Student: The target is nicotinate-nucleotide adenylyltransferase from Bacteriovoracales: MSKLEEIANQVELFSSKEKTSVTLFGGSFHPFHKGHLECLNQCSKFEDNIIIVLDYSHWKSNEQDDPYGEYLKIKYMTEDRFQIYTGFWAKKQRRPTYEWLKEVDYPEVNWLMGDDTFGSFLQWHEVEKVCQKLSKVYVVPREEKMAQYREVEKVIKEYNPKLEVIYLEPHEFQDLSSTEIRENK

The starting design is an 88-residue minibinder: MRAEFEARVEHEDFVYYAYLYARKRKDKLEFSLYLFDENGGLLISYDGEAPFDPGNSEADLEAEAERELRRFVRILFGDDYEAEVRRR

Tutor: All structures and binding outcomes here come from prediction rather than measurement.

Student: The first mutant is R71K with F72R. Binder Arg71 forms a salt bridge with target Glu79, and its helix neighbour Phe72 rests against target Tyr76. Is this predicted to be an improvement?

Tutor: No, a large step backward, with no reliable bound arrangement. Lysine keeps the positive charge, so replacing an aromatic contact with arginine seems the likelier cause, though the two changes aren't separated.

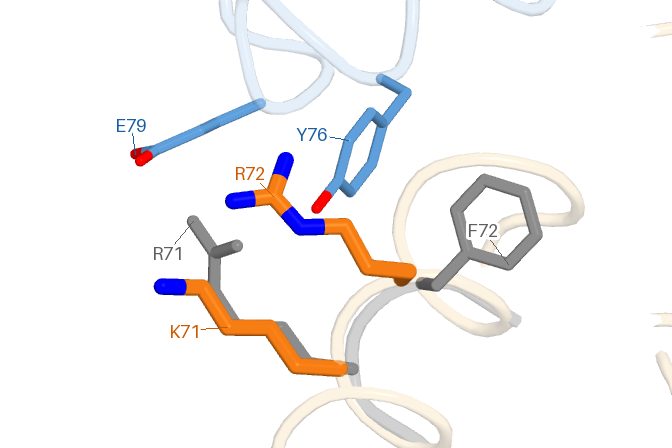
R71K and F72R beside target Tyr76 and Glu79, with old side chains gray, new ones orange and target residues blue. Here and below, any dashes link polar atoms that lie close in one sampled model; the text counts only contacts that most of the models share.

Student: R71W with F72Y changes the same binder contacts with target Glu79 and Tyr76. Is it expected to bind more tightly?

Tutor: No, predicted binding is much weaker, and the binder's placement is uncertain. Tryptophan cannot form the salt bridge, and tyrosine's hydroxyl may fit poorly where phenylalanine sat.

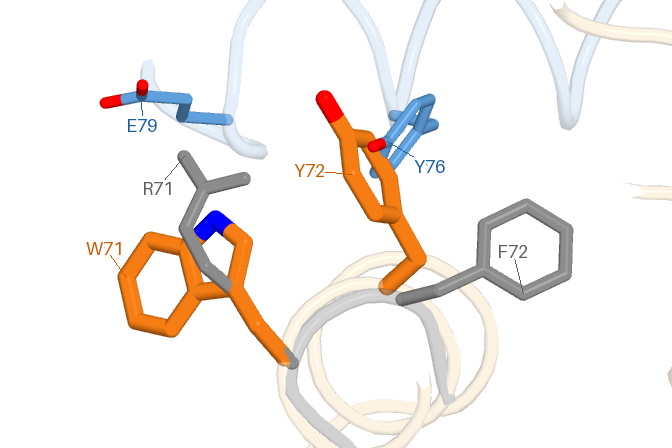
R71W and F72Y beside target Tyr76 and Glu79.

Student: F31Y and S32I are on the binder's third strand, where Phe31 grazes target Tyr76 and Ser32 has no lasting target contact. How would you classify the predicted effect on affinity?

Tutor: Strongly enhancing, making this the best design so far. Binder Tyr31 hydrogen-bonds to target Tyr76. Elsewhere, binder Ile44 gains contact with target Gly69, binder Tyr46 meets target Lys73, and binder Leu76 makes a backbone hydrogen bond to target Lys75. The new hydroxyl may help, or isoleucine may steady the strand. Both substitutions carry forward.

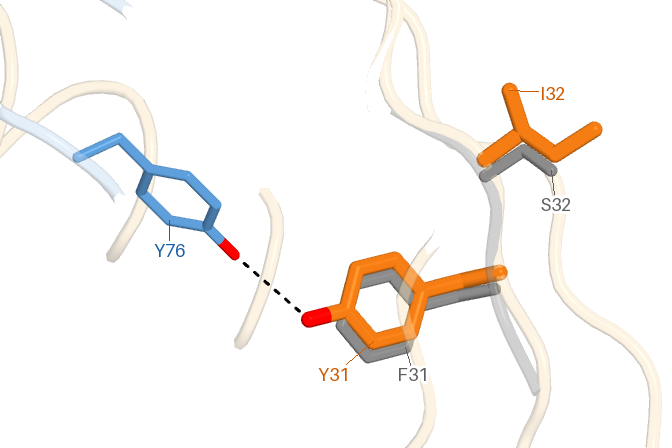
F31Y and S32I with target Tyr76.

Student: On the binder's fourth strand, Ile44 lies against target Gly69, Leu72 and Lys73, while binder Ser45 brushes that lysine. Is I44N with S45A a predicted improvement?

Tutor: No, it falls far behind, and no convincing complex emerges. Polar asparagine probably suits this nonpolar contact poorly, although the alanine could contribute.

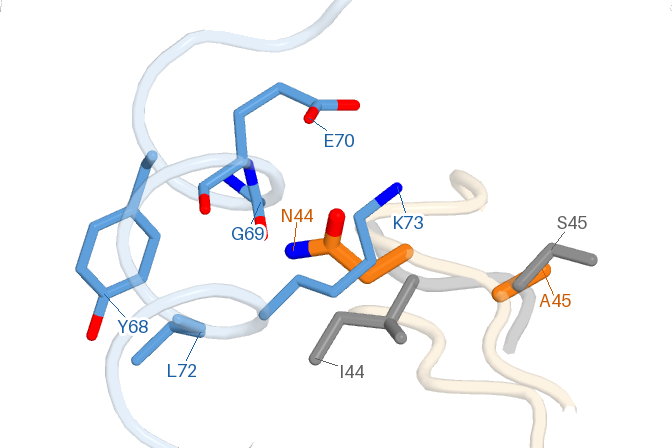
I44N and S45A near target Gly69, Leu72 and Lys73.

Student: Binder Leu43, on that strand, touches target Asp66 and Gly69, and binder Phe72 touches target Tyr76. Does L43Q with F72W tighten modelled binding?

Tutor: No, it weakens it greatly, leaving no dependable pose. Glutamine may give up useful nonpolar packing, and tryptophan may be too bulky beside the target tyrosine.

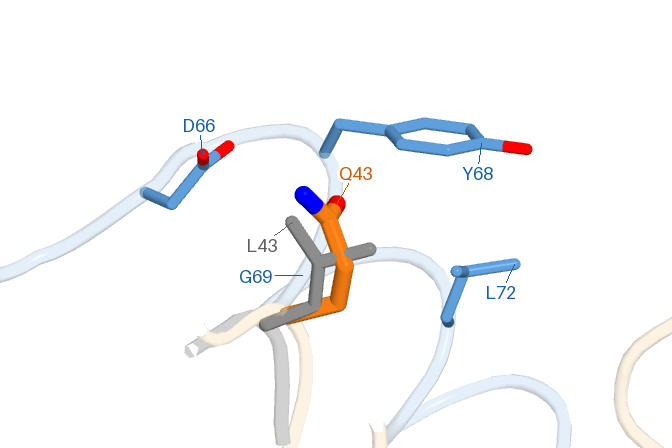
L43Q near target Asp66, Tyr68, Gly69 and Leu72.

Student: I44F with F72R replaces the binder isoleucine over target Gly69, Leu72 and Lys73, and the phenylalanine against target Tyr76. Is the computed effect enhancing, neutral or detrimental?

Tutor: Severely detrimental, with no clear docking position. Both mutants containing F72R fare badly, which casts suspicion on that charge, but a ring at binder position 44 might also crowd the target helix.

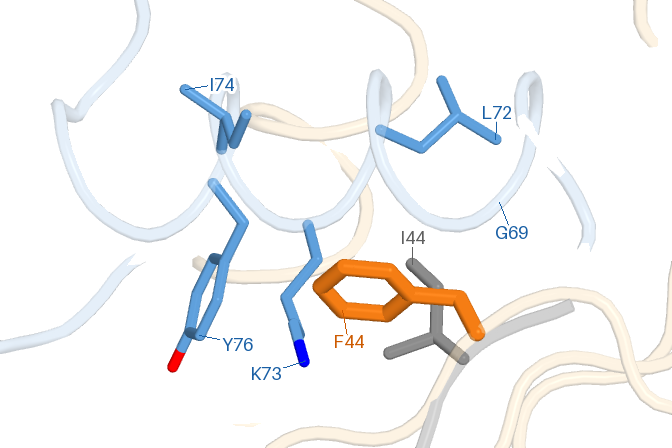
I44F near target Gly69, Leu72 and Lys73.

Student: Binder Tyr16, on the second strand, hydrogen-bonds to target Lys3. Does Y16W, paired with I44Y at the contact around target Leu72, improve the prediction?

Tutor: No, it is a major setback, and the new contacts are uncertain. Tryptophan removes the hydroxyl, while tyrosine may need more room than isoleucine leaves. Either could be responsible.

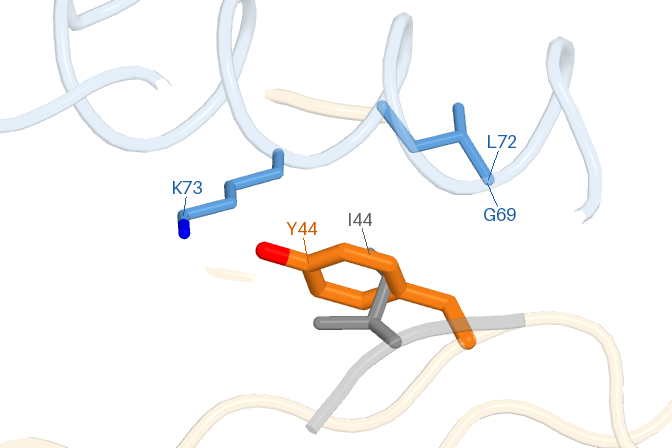
I44Y beside target Gly69, Leu72 and Lys73.

Student: On the binder's third strand, Lys28 makes no regular target contact and Leu33 presses against target Tyr76. Is K28R with L33A expected to bind more tightly?

Tutor: No, predicted binding is far weaker. Neither new residue holds a target contact. Binder Leu43 also loses target Asp66, and binder Ile44 loses target Gly69. Alanine is probably too short to support the target tyrosine, though K28R isn't tested alone.

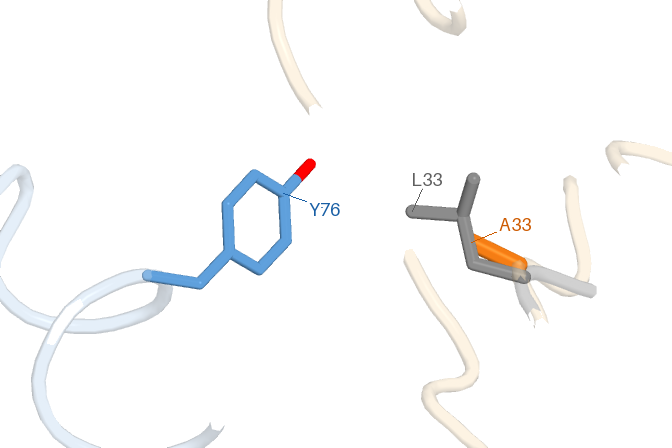
L33A beside target Tyr76.

Student: Binder Tyr31 hydrogen-bonds to target Tyr76, and binder Tyr46 lies across target Lys73, Tyr76 and Met77. How does the prediction classify Y31M with Y46R?

Tutor: As strongly detrimental, without a trustworthy bound structure. Arginine removes a broad aromatic surface and brings positive charge near target Lys73. That is a plausible cause, but methionine's share is unknown.

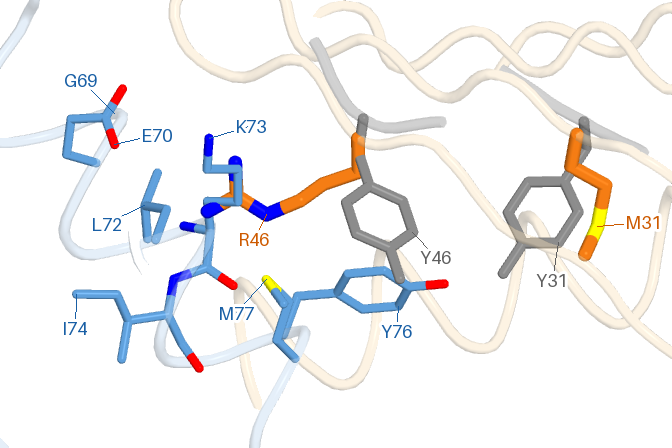
Y46R and Y31M near target Lys73, Tyr76 and Met77.

Student: Ile75, on the binder helix, contacts target Lys75, Tyr76 and Glu79. Is I75L, together with I44Y at the contact around target Leu72, predicted to improve things?

Tutor: No, it is a long step backward, with no settled placement. The bulky tyrosine is again suspect, so this says little about leucine alone.

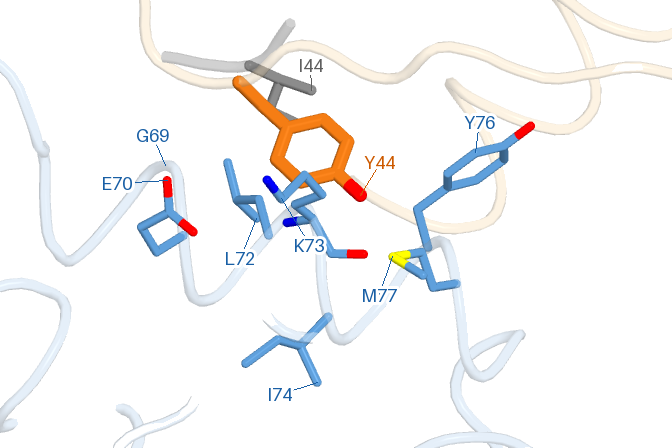
I44Y near target Gly69, Leu72, Lys73 and Tyr76.

Student: I44V shortens the binder side chain on target Gly69, Leu72 and Lys73, and Y46Q replaces the ring on target Lys73, Tyr76 and Met77. Is modelled binding tighter?

Tutor: No, much weaker, and the complex is poorly defined. Both mutants that remove binder Tyr46 do badly, suggesting its ring matters, although each carries another substitution.

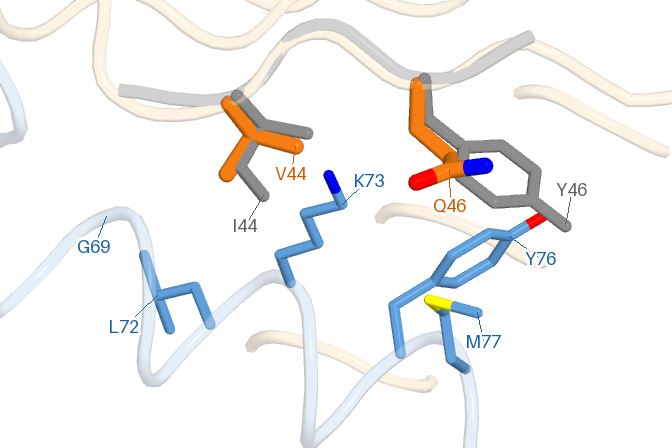
I44V and Y46Q with target Gly69, Leu72, Lys73, Tyr76 and Met77.

Student: Binder Phe14, on the second strand, leans on target Lys3, and binder Tyr31 hydrogen-bonds to target Tyr76. What is the predicted effect of F14W with Y31E?

Tutor: Neutral, so neither is kept. Binder Trp14 still meets target Lys3, while binder Glu31 only skims target Tyr76. Binder Ile44 loses target Gly69 and Lys73, and binder Tyr46 loses that lysine too. Apparently the hydrogen bond is dispensable here, unless tryptophan compensates.

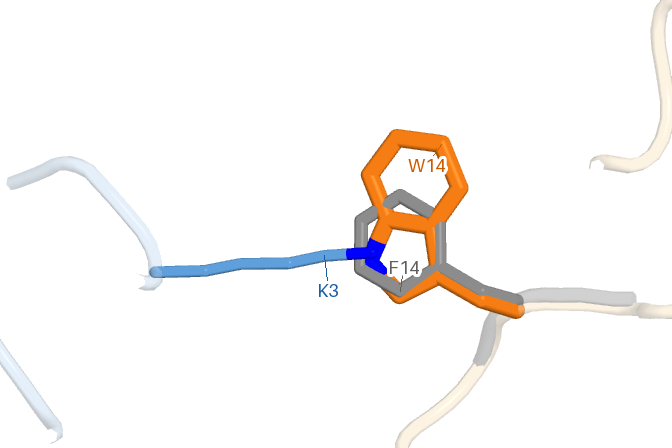
F14W beside target Lys3.

Student: What about F14W with S45A, changing the binder's contact with target Lys3 and its light touch on target Lys73? Is that a predicted improvement?

Tutor: No, roughly equal, and it isn't carried forward. Both contacts persist, though binder Ile44 loses target Gly69. The larger ring seems to add little, and the serine hydroxyl appears unnecessary.

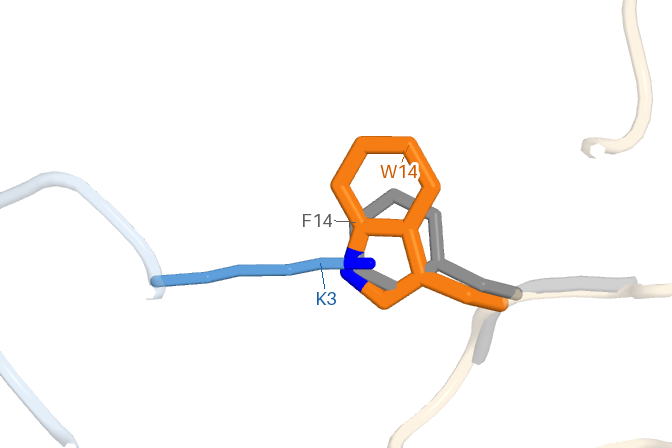
F14W with target Lys3.

Student: I44Y with R71Y alters the binder's packing around target Leu72 and its salt bridge to target Glu79. Should we expect tighter binding?

Tutor: No, computed binding is far weaker, with no credible pose. Every mutant containing I44Y fares badly, consistent with crowding, but losing the salt bridge could also hurt.

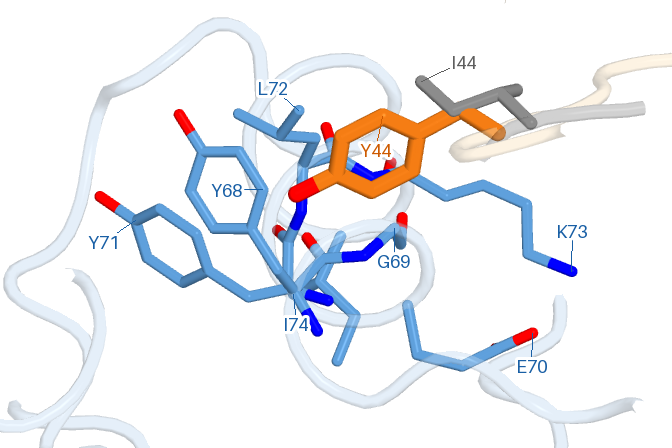
I44Y near target Gly69, Leu72 and Lys73.

Student: On the binder's second strand, Phe14 touches target Lys3, while Arg23 has no stable target contact. How would you classify F14E with R23L?

Tutor: Enhancing in the prediction, and it becomes the best design so far. Binder Glu14 forms a salt bridge with target Lys3, although binder Ile44 loses target Gly69. An opposite charge plausibly suits lysine better than a ring does, but binder Leu23 may contribute indirectly.

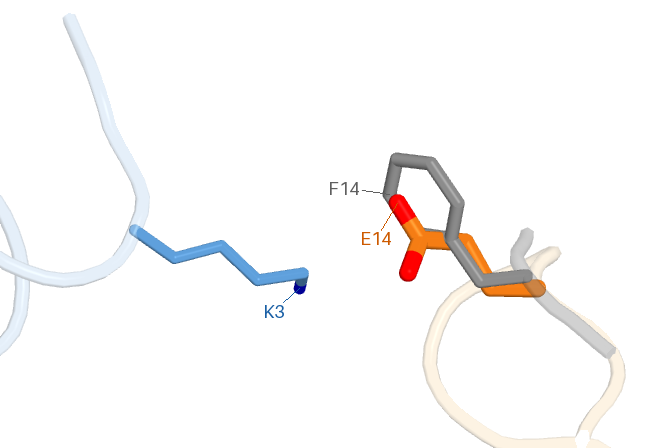
F14E beside target Lys3.

Student: Binder Glu30, on the third strand, has no consistent target contact, and binder Ile44 now touches target Leu72 and Lys73. Is E30L with I44V predicted to be an improvement?

Tutor: Yes, an improvement, and both are kept. Binder Val44 sits against target Gly69 and Leu72, while binder Glu12 comes near target Glu6, a potentially unfavorable pairing of like charges. Compact valine may fit the helix better, or binder Leu30 may help the fold. This also suggests that Y46Q was the main problem when paired with I44V.

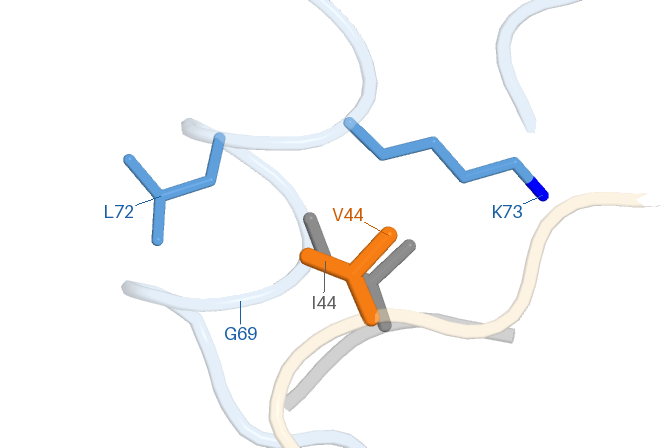
I44V beside target Gly69, Leu72 and Lys73.

Student: Neither Tyr21 on the binder's second strand nor Gly41 in a binder loop keeps contact with the target. Is Y21Q with G41K expected to bind more tightly?

Tutor: No, predicted binding is essentially unchanged, so neither stays. Binder Lys41 does reach target Asp66 and forms a salt bridge. Perhaps the cost of ordering a flexible lysine offsets the attraction.

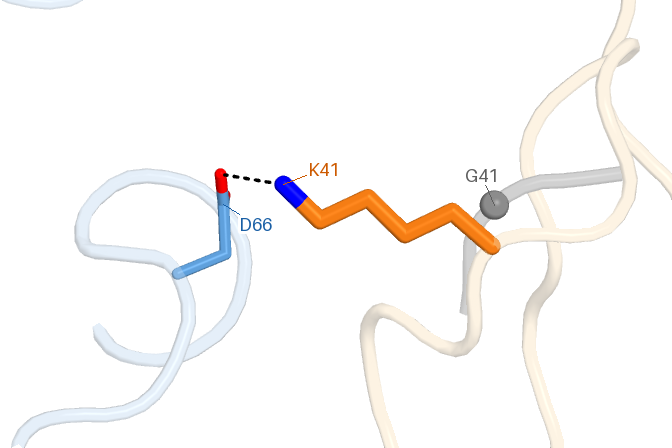
G41K beside target Asp66.

Student: Suppose G41K is paired with Y34Q on the binder's third strand, where the old residue also lacks a steady target contact. Is the computed effect enhancing, neutral or detrimental?

Tutor: Neutral, and it isn't kept. The salt bridge to target Asp66 appears again and binder Val44 gains target Lys73, but binder Tyr31 loses its hydrogen bond to target Tyr76. These changes may cancel, or each may matter little.

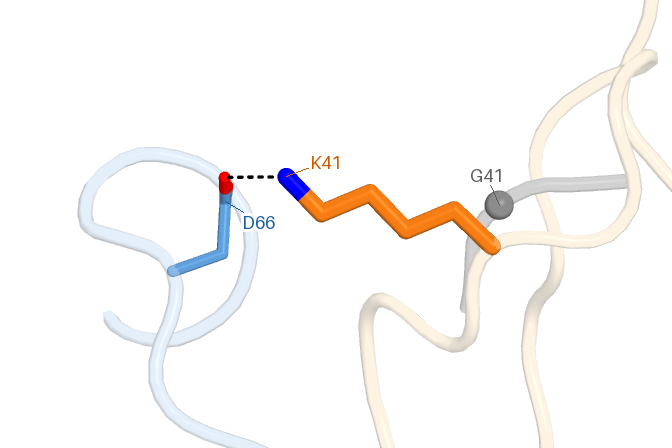
G41K with target Asp66.

Student: Which design is best overall?

Tutor: The one carrying F14E, R23L, E30L, F31Y, S32I and I44V: MRAEFEARVEHEDEVYYAYLYALKRKDKLLYILYLFDENGGLLVSYDGEAPFDPGNSEADLEAEAERELRRFVRILFGDDYEAEVRRR

It is predicted to be far better than the start, with a confidently modelled interface.

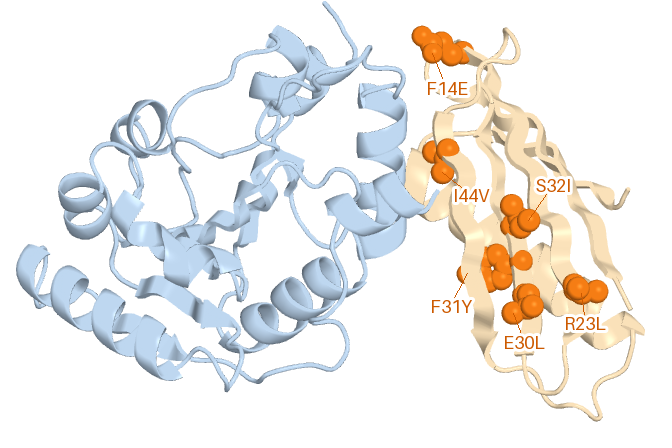
The final complex, with the target pale blue, the binder pale orange and side chains that differ from the start as orange spheres.

Student: What does this target want from a binder?

Tutor: The predictions favor a nonpolar and aromatic cradle for target Tyr76, built from binder Leu33, Tyr46, Phe72, Ile75 and Leu76, with hydrogen bonds from binder Glu68 and, less critically, Tyr31. Beside it, they favor leucine at binder position 43 and a compact, branched side chain at 44, valine or isoleucine, against target Leu72. Opposite charges complete the interface, with binder Glu14 facing target Lys3 and binder Arg71 facing target Glu79. An added salt bridge to target Asp66 brings no evident gain.

Because the substitutions come in pairs, individual preferences remain inferences. With that caution, the predictions favor avoiding aromatic or polar residues at binder position 44, a polar one at 43 and a very small one at 33, while leaving binder Tyr46, Arg71 and Phe72 in place.